# Nanobody side chains at a helix-and-loop site on ClpS

This site on the ATP-dependent Clp protease adapter protein ClpS, from the Rhizobium/Agrobacterium group, mixes exposed hydrophobic side chains with acidic ones. A binder has to cover the former without stripping the latter of water and leaving them unpaired. All structures and binding effects described here were predicted by computation, not measured.

Target sequence: MPRKDIALKPKQQTKLQLQKPKLYKVILNNDDYTPREFVTIVLKAVFRMSADTSHRVMMTAHKFGKAVVVVCTKDIAETKSTEANDLAKEADFPLLFTTEPEE

Starting nanobody (VHH, 119 residues): QVQLQESGGGLVQSGGSLRLSCAASRNISRFKLMGWYRQAPGNQRELVASITSRSRALYVDSVKGRFTISRDIAENTVYLQMNSLNPEDTAVYYCKGMERIGDEYVYYWGKGTQVTVSS

Predicted starting complex, target first:
């Protein structure tokens, strides 16, 4: 009767589930204080918008209180919104870009 | 009542460099923003670069890596260093300043300086 001293412990398997990358919206919030020209400067410089697109996005935020600027990965959304918000703070404007899940 | 005077424009060969200056008649530390705009014939005036009161620079994509905006508070002057120029940079370049007076934003424009880049 062969005896095998097999110390095989089953490896604890962690199931890795592939999930869709979660996307985030960067939101331009309207305020009554920040000049429209500064808003378009930030949209062009930070978010690489054309003149026409930046005007349209700025006017959407003005008319509806908010506008979606871009939909991207969380890291990019946070990096870009932080960059834009820091520019606003340095210029003493209350302009605010926020992020939220696209869902 | 602020006067902005641009200088440093001219004719330059493709690949060359120019440095534009914008001299202000008042202390530029009062401006929330200063910047450079350009207008080619038949086009609208477009943003090139902007600088905040804390000297944070912003650039449009077409000039990033080639142009540098800076300011010298002691000389009351904003500069635009333009390197690797190409014919598409040909335009009248305008200096613009923005300050807050009371509850209003007041904007000042220079008269412009011509930049011509030959191929």
């Amino acid at each position: 009767m062969p005896r095998k001293d097999i110390a095989l412990k089953p490896k604890q398997q962690t199931k890795l589930q592939l999930q869709k990358p979660k996307l985030y919206k960067v939101i331009l919030n309207n305020d009554d204080y920040t000049p429209r020209e500064f808003v378009t400067i930030v949209l062009k410089a930070v978010f690489r918008m054309s003149a026409d697109t930046s005007h349209r996005v700025m006017m959407t935020a003005h008319k509806f209180g908010k506008a979606v600027v871009v939909v991207c990965t969380k890291d990019i959304a946070e990096t870009k919104s932080t960059e834009a918000n820091d520019l606003a703070k340095e210029a003493d404007f209350p302009l605010l870009f926020t992020t939220e899940p696209e869902e | 009542q602020v006067q902005l005077q641009e200088s440093g424009g001219g004719l330059v060969q493709s690949g060359g460099s120019l440095r534009l200056s914008c001299a202000a008649s008042r202390n530029i530390s009062r401006f929330k923003l200063m910047g450079w705009y350009r207008q080619a014939p038949g086009n609208q005036r477009e943003l090139v670069a902007s600088i905040t009161s804390r000297s944070r620079a912003l650039y449009v994509d077409s000039v990033k890596g080639r142009f540098t905006i800076s300011r010298d508070i002691a000389e009351n002057t904003v500069y635009l260093q333009m390197n690797s120029l190409n014919p598409e940079d040909t335009a009248v370049y305008y200096c613009k300043g923005m300050e807050r007076i009371g509850d209003e934003y007041v904007y000042y424009w220079g008269k412009g300086t011509q930049v011509t880049v030959s191929s």

Numbering is sequential along each chain, not an antibody scheme. Swaps were always in the binder, and each variant was built on and compared with the baseline, the best design up to that point.

## CDR2 and the flanking loops

Against the target, R54K with A57G made for a better predicted binder. In CDR2, K54 lay against target E90 as the arginine had, and position 57 had no steady contact before or after. Binder S50 gained packing on target I41. A small adjustment of the loop may have helped, but neither swap was isolated. Both entered the baseline.

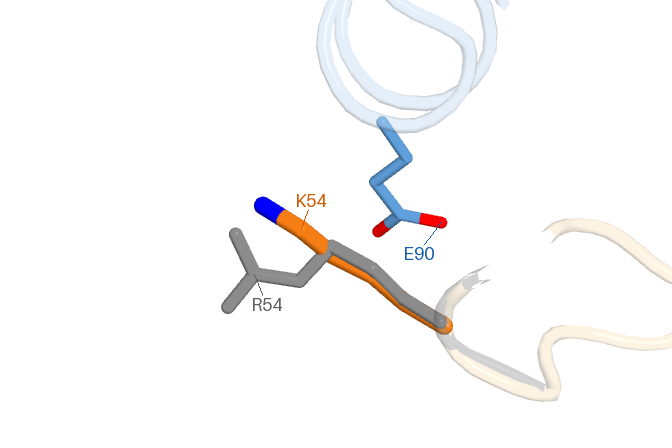
R54K beside target E90, with the old side chain gray, the new one orange and target residues blue. Throughout, dashed lines are the polar contacts of just the one model drawn; only those that persist from model to model count as bonds in the text.

Predicted binding worsened sharply with L33G, Y59T and Y105E, and the complex could not be modelled reliably. In the baseline, L33 in CDR1 covered target F38, while Y59 in CDR2 grazed target A45. Y105 in CDR3 packed on target P35 and F93 and hydrogen-bonded to the backbone of target Y33. Removing so much nonpolar surface was a plausible cause.

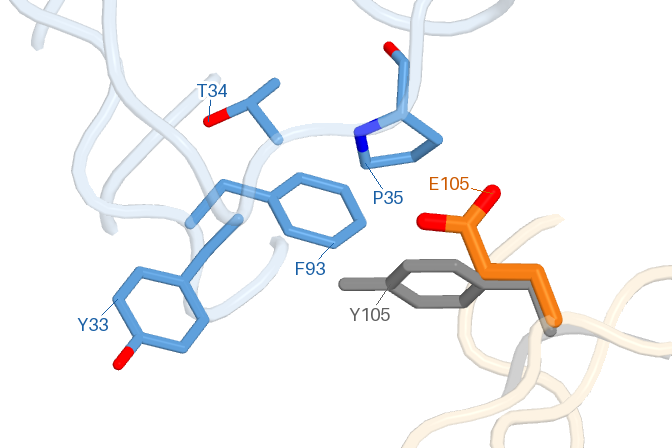
Y105E near target Y33, T34, P35 and F93, with the variant laid onto the earlier pose.

The binder with L33A, R56L and L58Y was a far weaker predicted hit than the baseline, and its placement was uncertain. Alanine shortened the side chain facing target F38, and leucine could not reproduce the R56 salt bridge to target E90. Tyrosine added bulk and a hydroxyl where L58 had met target A45 and L87.

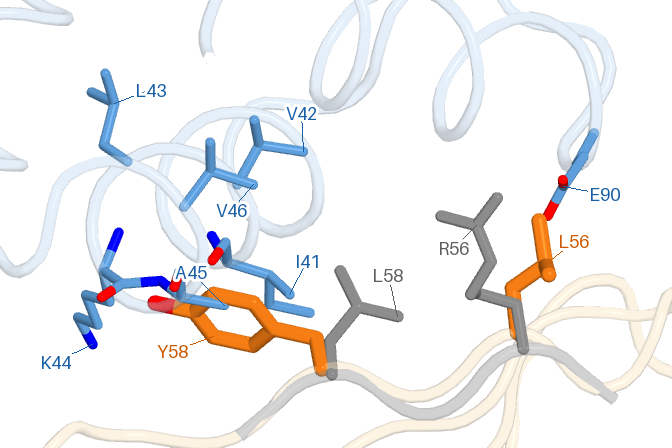
R56L and L58Y near target I41 through V46 and E90, with the variant laid onto the earlier pose.

Computed affinity went up with R56H, M98S and G102R. H56 still packed on target E90 but gave up the salt bridge. In CDR3, S98 only brushed target E37, whereas methionine had rested on target P35, and position 102 remained without steady contact. Binder K32 traded its salt bridge with target D92 for a hydrogen bond to target Y33, and binder L33 and L47 gained packing on target E37 and T40, respectively. This mixture of gains and losses did not single out a cause. All three swaps were carried forward.

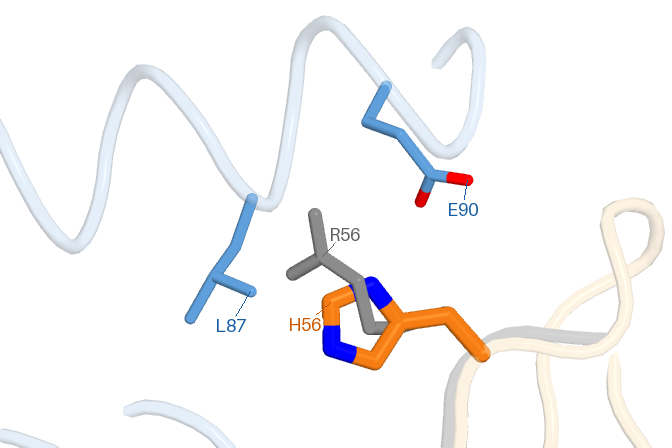
R56H beside target L87 and E90, with the old binder laid onto the new pose.

## The CDR3 edge and the CDR2 face

Y59F with Y105F made for a much worse binder in the predictions. F59 skimmed target I41 and A45 just as tyrosine had. F105 packed on target Y33, T34 and P35 but lacked the hydroxyl to bond with the target backbone. The binder K32 bond to target Y33 also disappeared, as did a salt bridge that binder K54 made with target D92 in this baseline. The visible losses suggested a role for the Y105 hydroxyl, although Y59F could have contributed.

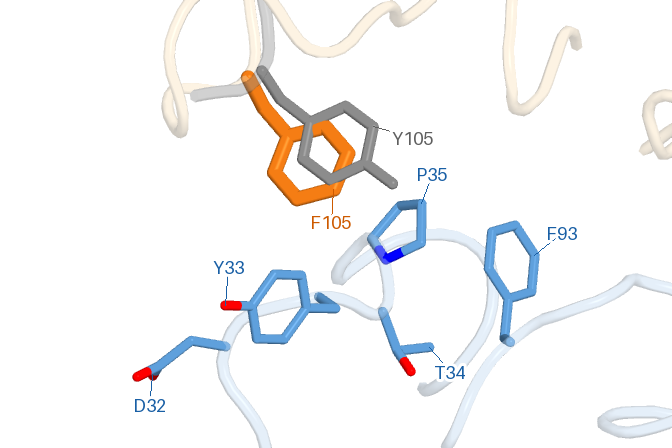
Y105F beside target D32, Y33, T34, P35 and F93.

With K54S and Y105I, modelled binding deteriorated greatly, and no dependable pose emerged. K54 had bonded to the backbone of target E90 and paired with target D92, an arrangement that a short, neutral serine could hardly reproduce. Isoleucine offered neither the ring nor the hydroxyl that Y105 had presented to target P35 and Y33.

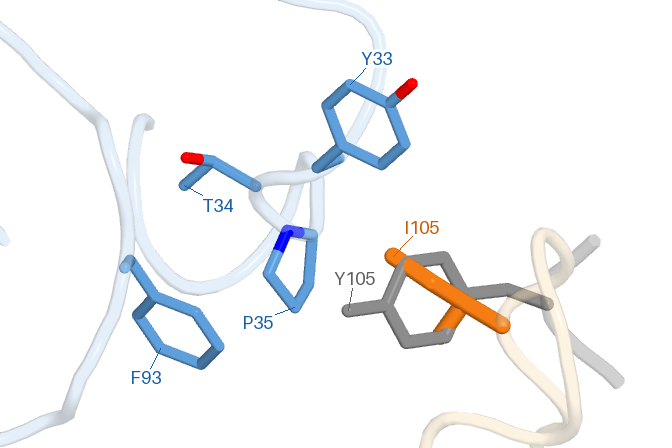
Y105I near target Y33, T34, P35 and F93.

The variant carrying L58F and Y59W was predicted to bind far more weakly than the baseline and could not be placed with confidence. L58 had nestled among target F38, I41 and L87, with Y59 at the margin. Both swaps were hydrophobic, so the difficulty may have been fitting larger, rigid rings against these helices.

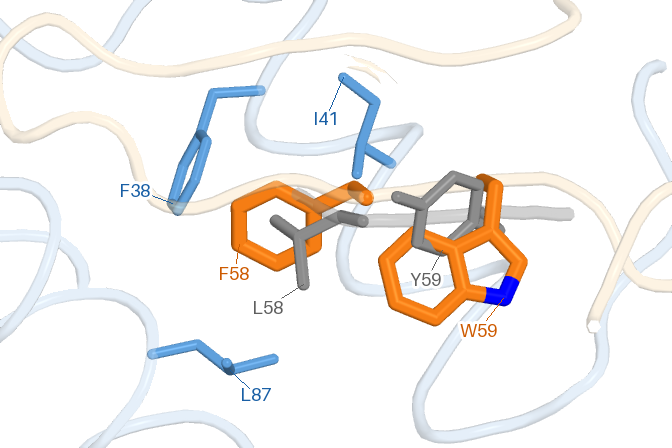
L58F and Y59W near target F38, I41 and L87.

Predicted affinity fell steeply with F31L, H56S and D103G. Positions 31 in CDR1 and 103 in CDR3 had no steady target contact in either form. S56 hydrogen-bonded to target E90 in place of histidine's packing, while binder K54 lost its links to the E90 backbone and D92 of the target. The histidine may have supported that neighboring lysine, though the other swaps could have altered loop shape.

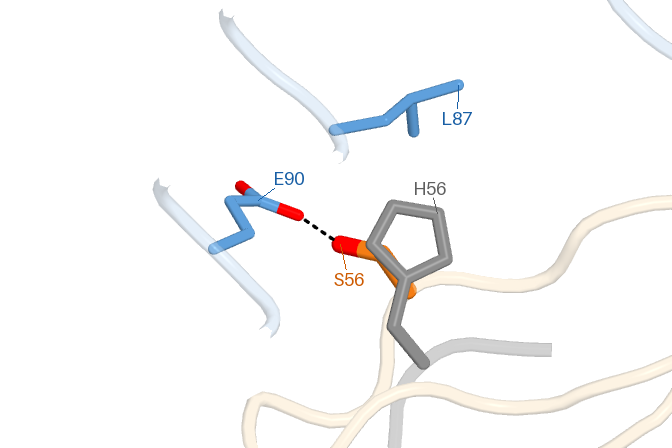
H56S beside target L87 and E90.

Together, T52I, L58N and Y59F made for a far poorer predicted binder, with no trustworthy pose. Isoleucine enlarged the CDR2 side chain that had sat on target A91, and Y59F removed a peripheral hydroxyl. Asparagine put an amide where leucine had met target F38, I41 and L87, probably a poor match for that nonpolar patch.

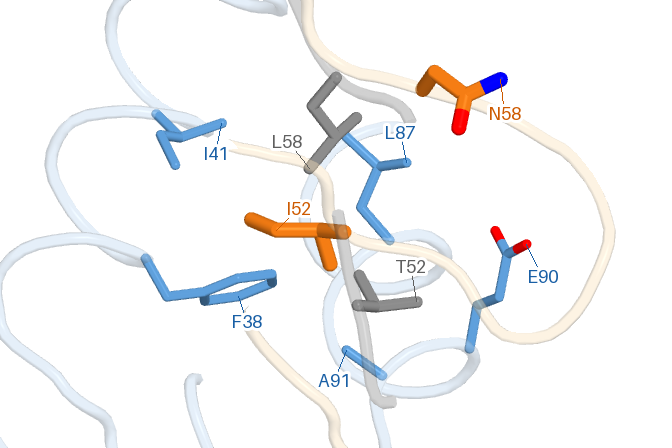
T52I and L58N near target F38, I41, L87, E90 and A91.

Computed binding with K54R and Y105R worsened markedly. The pose shifted, and R105 left the tyrosine's place at target Y33 and P35 to bond with the backbone of target A91 and D92 and pack on D92 and F93. R54 kept only packing on target E90. Although arginine is a natural partner for an acidic region, its new contacts apparently did not replace the old ones.

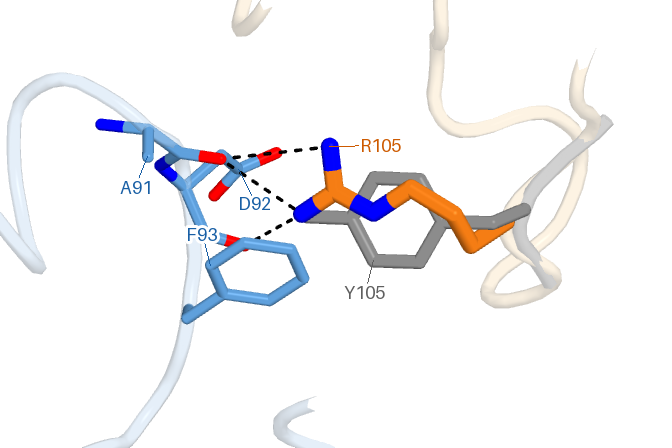
Y105R beside target A91, D92 and F93, with the old binder laid onto the new pose.

## CDR1 and the surrounding contacts

The binder with G35H and T52N came out as a weaker predicted hit than the baseline. H35, in CDR1, reached target E37, where glycine had made no steady contact. N52 exchanged packing on target A91 for a hydrogen bond to target E90. However, binder L33 lost contact with target E37 and binder L58 with target F38, suggesting that the added polar contacts came at the expense of existing packing.

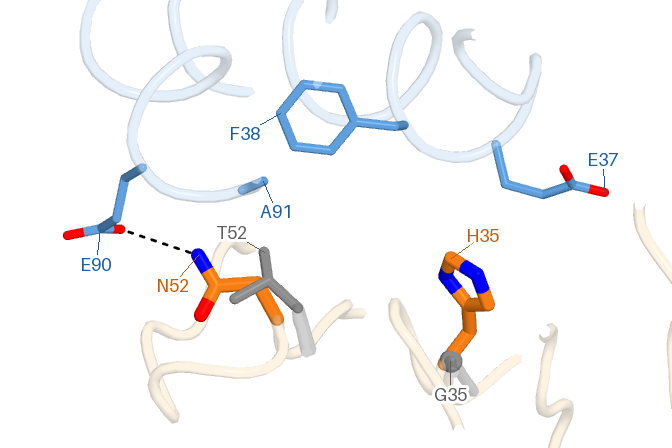
T52N and G35H near target E37, F38, E90 and A91.

Modelled affinity rose with M34N and R100Y. In CDR1, N34 lightly touched target E37, where methionine had had no steady partner. In CDR3, Y100 kept the packing on target Y33 but lost arginine's hydrogen bonds to the backbone of target D32 and Y33. Binder Y37 regained a hydrogen bond to target E37, and binder T52 added packing on target F38. Aromatic contact and better seating may have outweighed the lost bonds, though credit could not be divided. Both swaps joined the baseline.

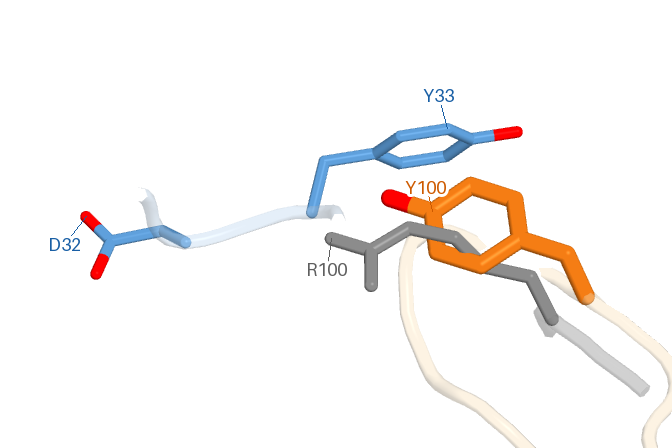
R100Y beside target D32 and Y33.

Against ClpS, K32F with Y59D made for a much worse predicted binder. F32 contacted target P35 as well as F93, which the lysine had already touched, and D59 formed a salt bridge with target R48. The pose shifted, however, and framework residues Y37 and L47 of the binder lost their hold on target E37. Locally attractive contacts seemed to have cost the wider fit.

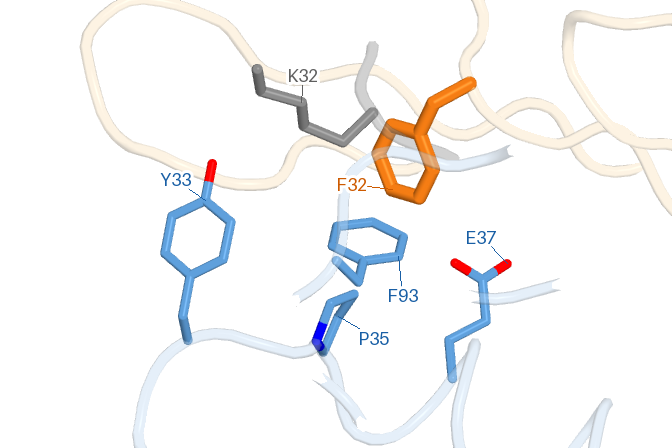
K32F near target Y33, P35, E37 and F93.

Binding was predicted to worsen severely with N34Y, S50G and Y105E, and the pose was unresolved. Tyrosine added bulk at position 34, close to target E37. Glycine removed the CDR2 serine side chain that had hydrogen-bonded to target E37 and touched I41. Glutamate replaced the ring on target P35 with a negative charge, probably unwelcome at an already acidic site.

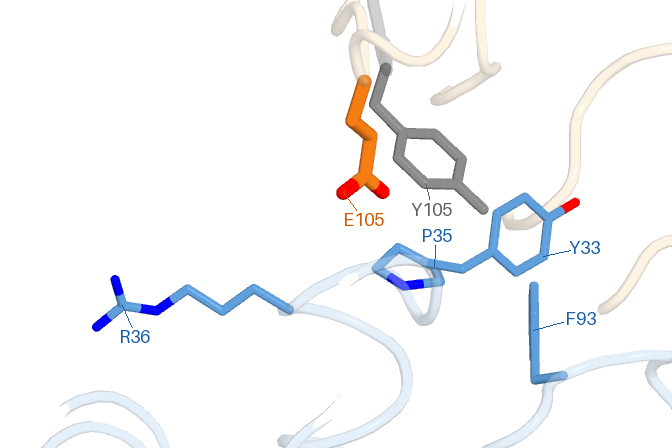
Y105E near target Y33, P35, R36 and F93, with the variant laid onto the earlier pose.

## The rim and the surface around target F38

The binder bearing Y59I and Y100V was a far weaker hit than the baseline in the calculations, with no reliable placement. Y100 had packed on target Y33, whereas Y59 had only skimmed target I41 and A45. Both rings gave way to smaller, β-branched side chains, which may have reduced coverage or changed the local backbone.

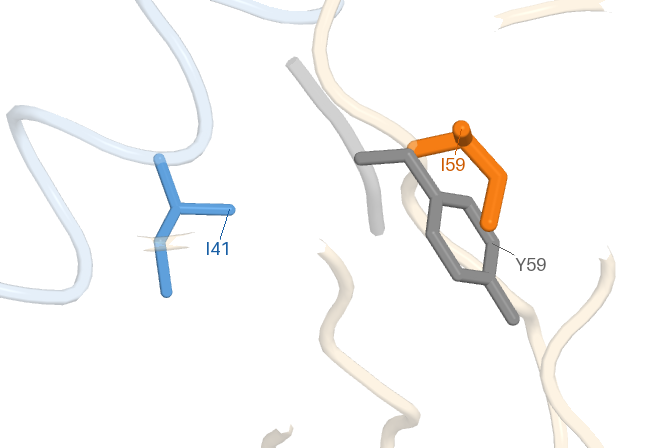
Y59I near target I41.

Expected affinity dropped sharply with N34M, H56R and Y105R, and the binder adopted a different pose. M34 met target D92 and F93, whereas asparagine had been near target E37. R56 merely brushed target L87, without histidine's packing and hydrogen bond on target E90. R105 paired with target D92, again abandoning the tyrosine's site at target Y33 and P35.

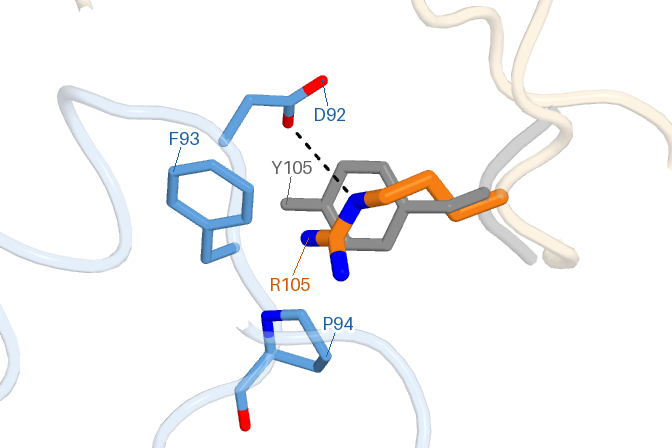
Y105R beside target D92, F93 and P94, with the old binder laid onto the new pose.

L33F with Y100S made for a far worse modelled binder, whose position on the target was uncertain. L33 had fitted against target E37 and F38, where phenylalanine may have been too bulky. Serine was probably too small to replace the Y100 ring on target Y33.

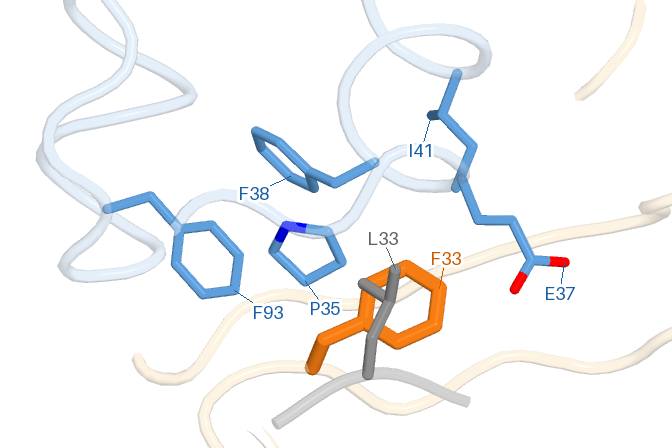
L33F near target P35, E37, F38, I41 and F93.

Predicted binding also declined greatly with L33I and G35F, and no convincing pose was found. Isoleucine kept leucine's size but moved its branch point, at a position facing target E37 and F38. Phenylalanine introduced a ring where G35 had only just reached target E37. Crowding near that glutamate was one possible explanation.

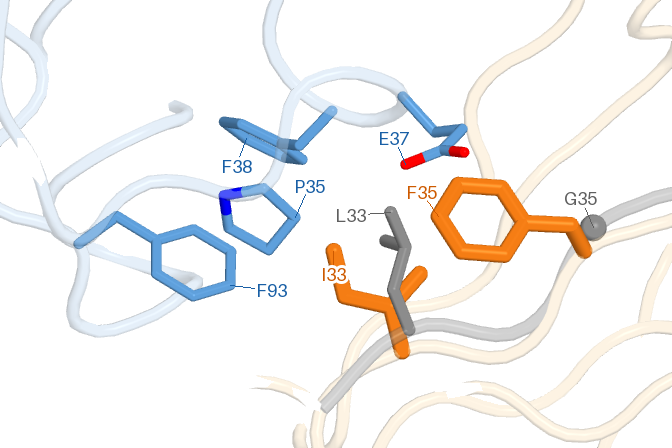
L33I and G35F near target P35, E37, F38 and F93.

The variant with K32R and Y59D was a weaker predicted hit than the baseline. R32 retained the packing on target F93 and added hydrogen bonds to the backbone of target A91 and D92. D59, like tyrosine, only grazed target I41 and A45. These contacts did not explain the decline. It was milder than with K32F and Y59D, suggesting that arginine suited position 32 better than phenylalanine in this background.

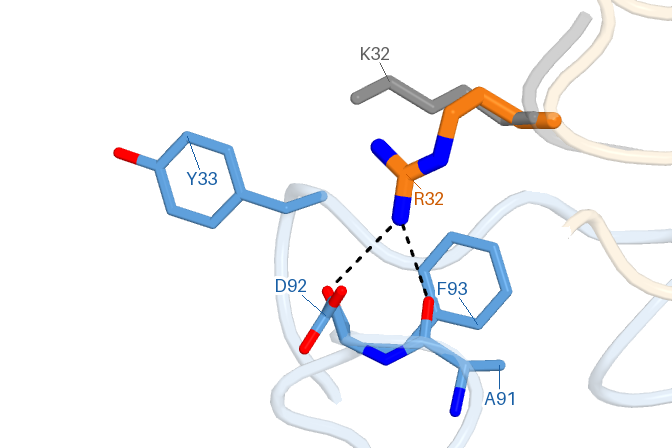
K32R beside target Y33, A91, D92 and F93.

## What the site asks of a binder

The best design carried M34N, R54K, R56H, A57G, M98S, R100Y and G102R. It was predicted to bind far better than the starting nanobody, and its interface was modelled with confidence.

Final sequence: QVQLQESGGGLVQSGGSLRLSCAASRNISRFKLNGWYRQAPGNQRELVASITSKSHGLYVDSVKGRFTISRDIAENTVYLQMNSLNPEDTAVYYCKGSEYIRDEYVYYWGKGTQVTVSS

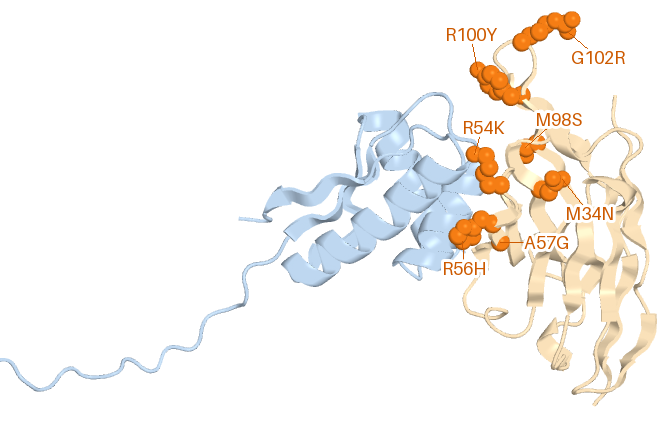
The final complex, with the target pale blue, the binder pale orange and side chains that differ from the start as orange spheres.

Because swaps always came in groups, preferences at single positions remained inferences. The predictions favored medium-sized aliphatic side chains over the target helices: binder L33 on target F38, L58 on target F38, I41 and L87, and L47 on target T40 and I41. Compact T52 fitted against target F38 and A91.

Around this center, the models favored partners for the target's charges. Binder Y37, S50 and K96 engaged target E37, binder H56 and K54 engaged target E90, and K54 also paired with target D92. Binder D61 balanced target R48. At the target loops, binder K32 rested on F93, Y100 on Y33 and Y105 on P35, with Y105 also bonding to the backbone of target Y33.

The predictions argued against resizing or reshaping the leucines at binder positions 33 and 58, filling the space at G35, putting a small side chain at 100, or replacing Y105. Every variant that altered Y59 also fared worse, despite its slight contact. New salt bridges and hydrogen bonds were not enough in themselves, and the predictions favored keeping the existing packing and pose intact.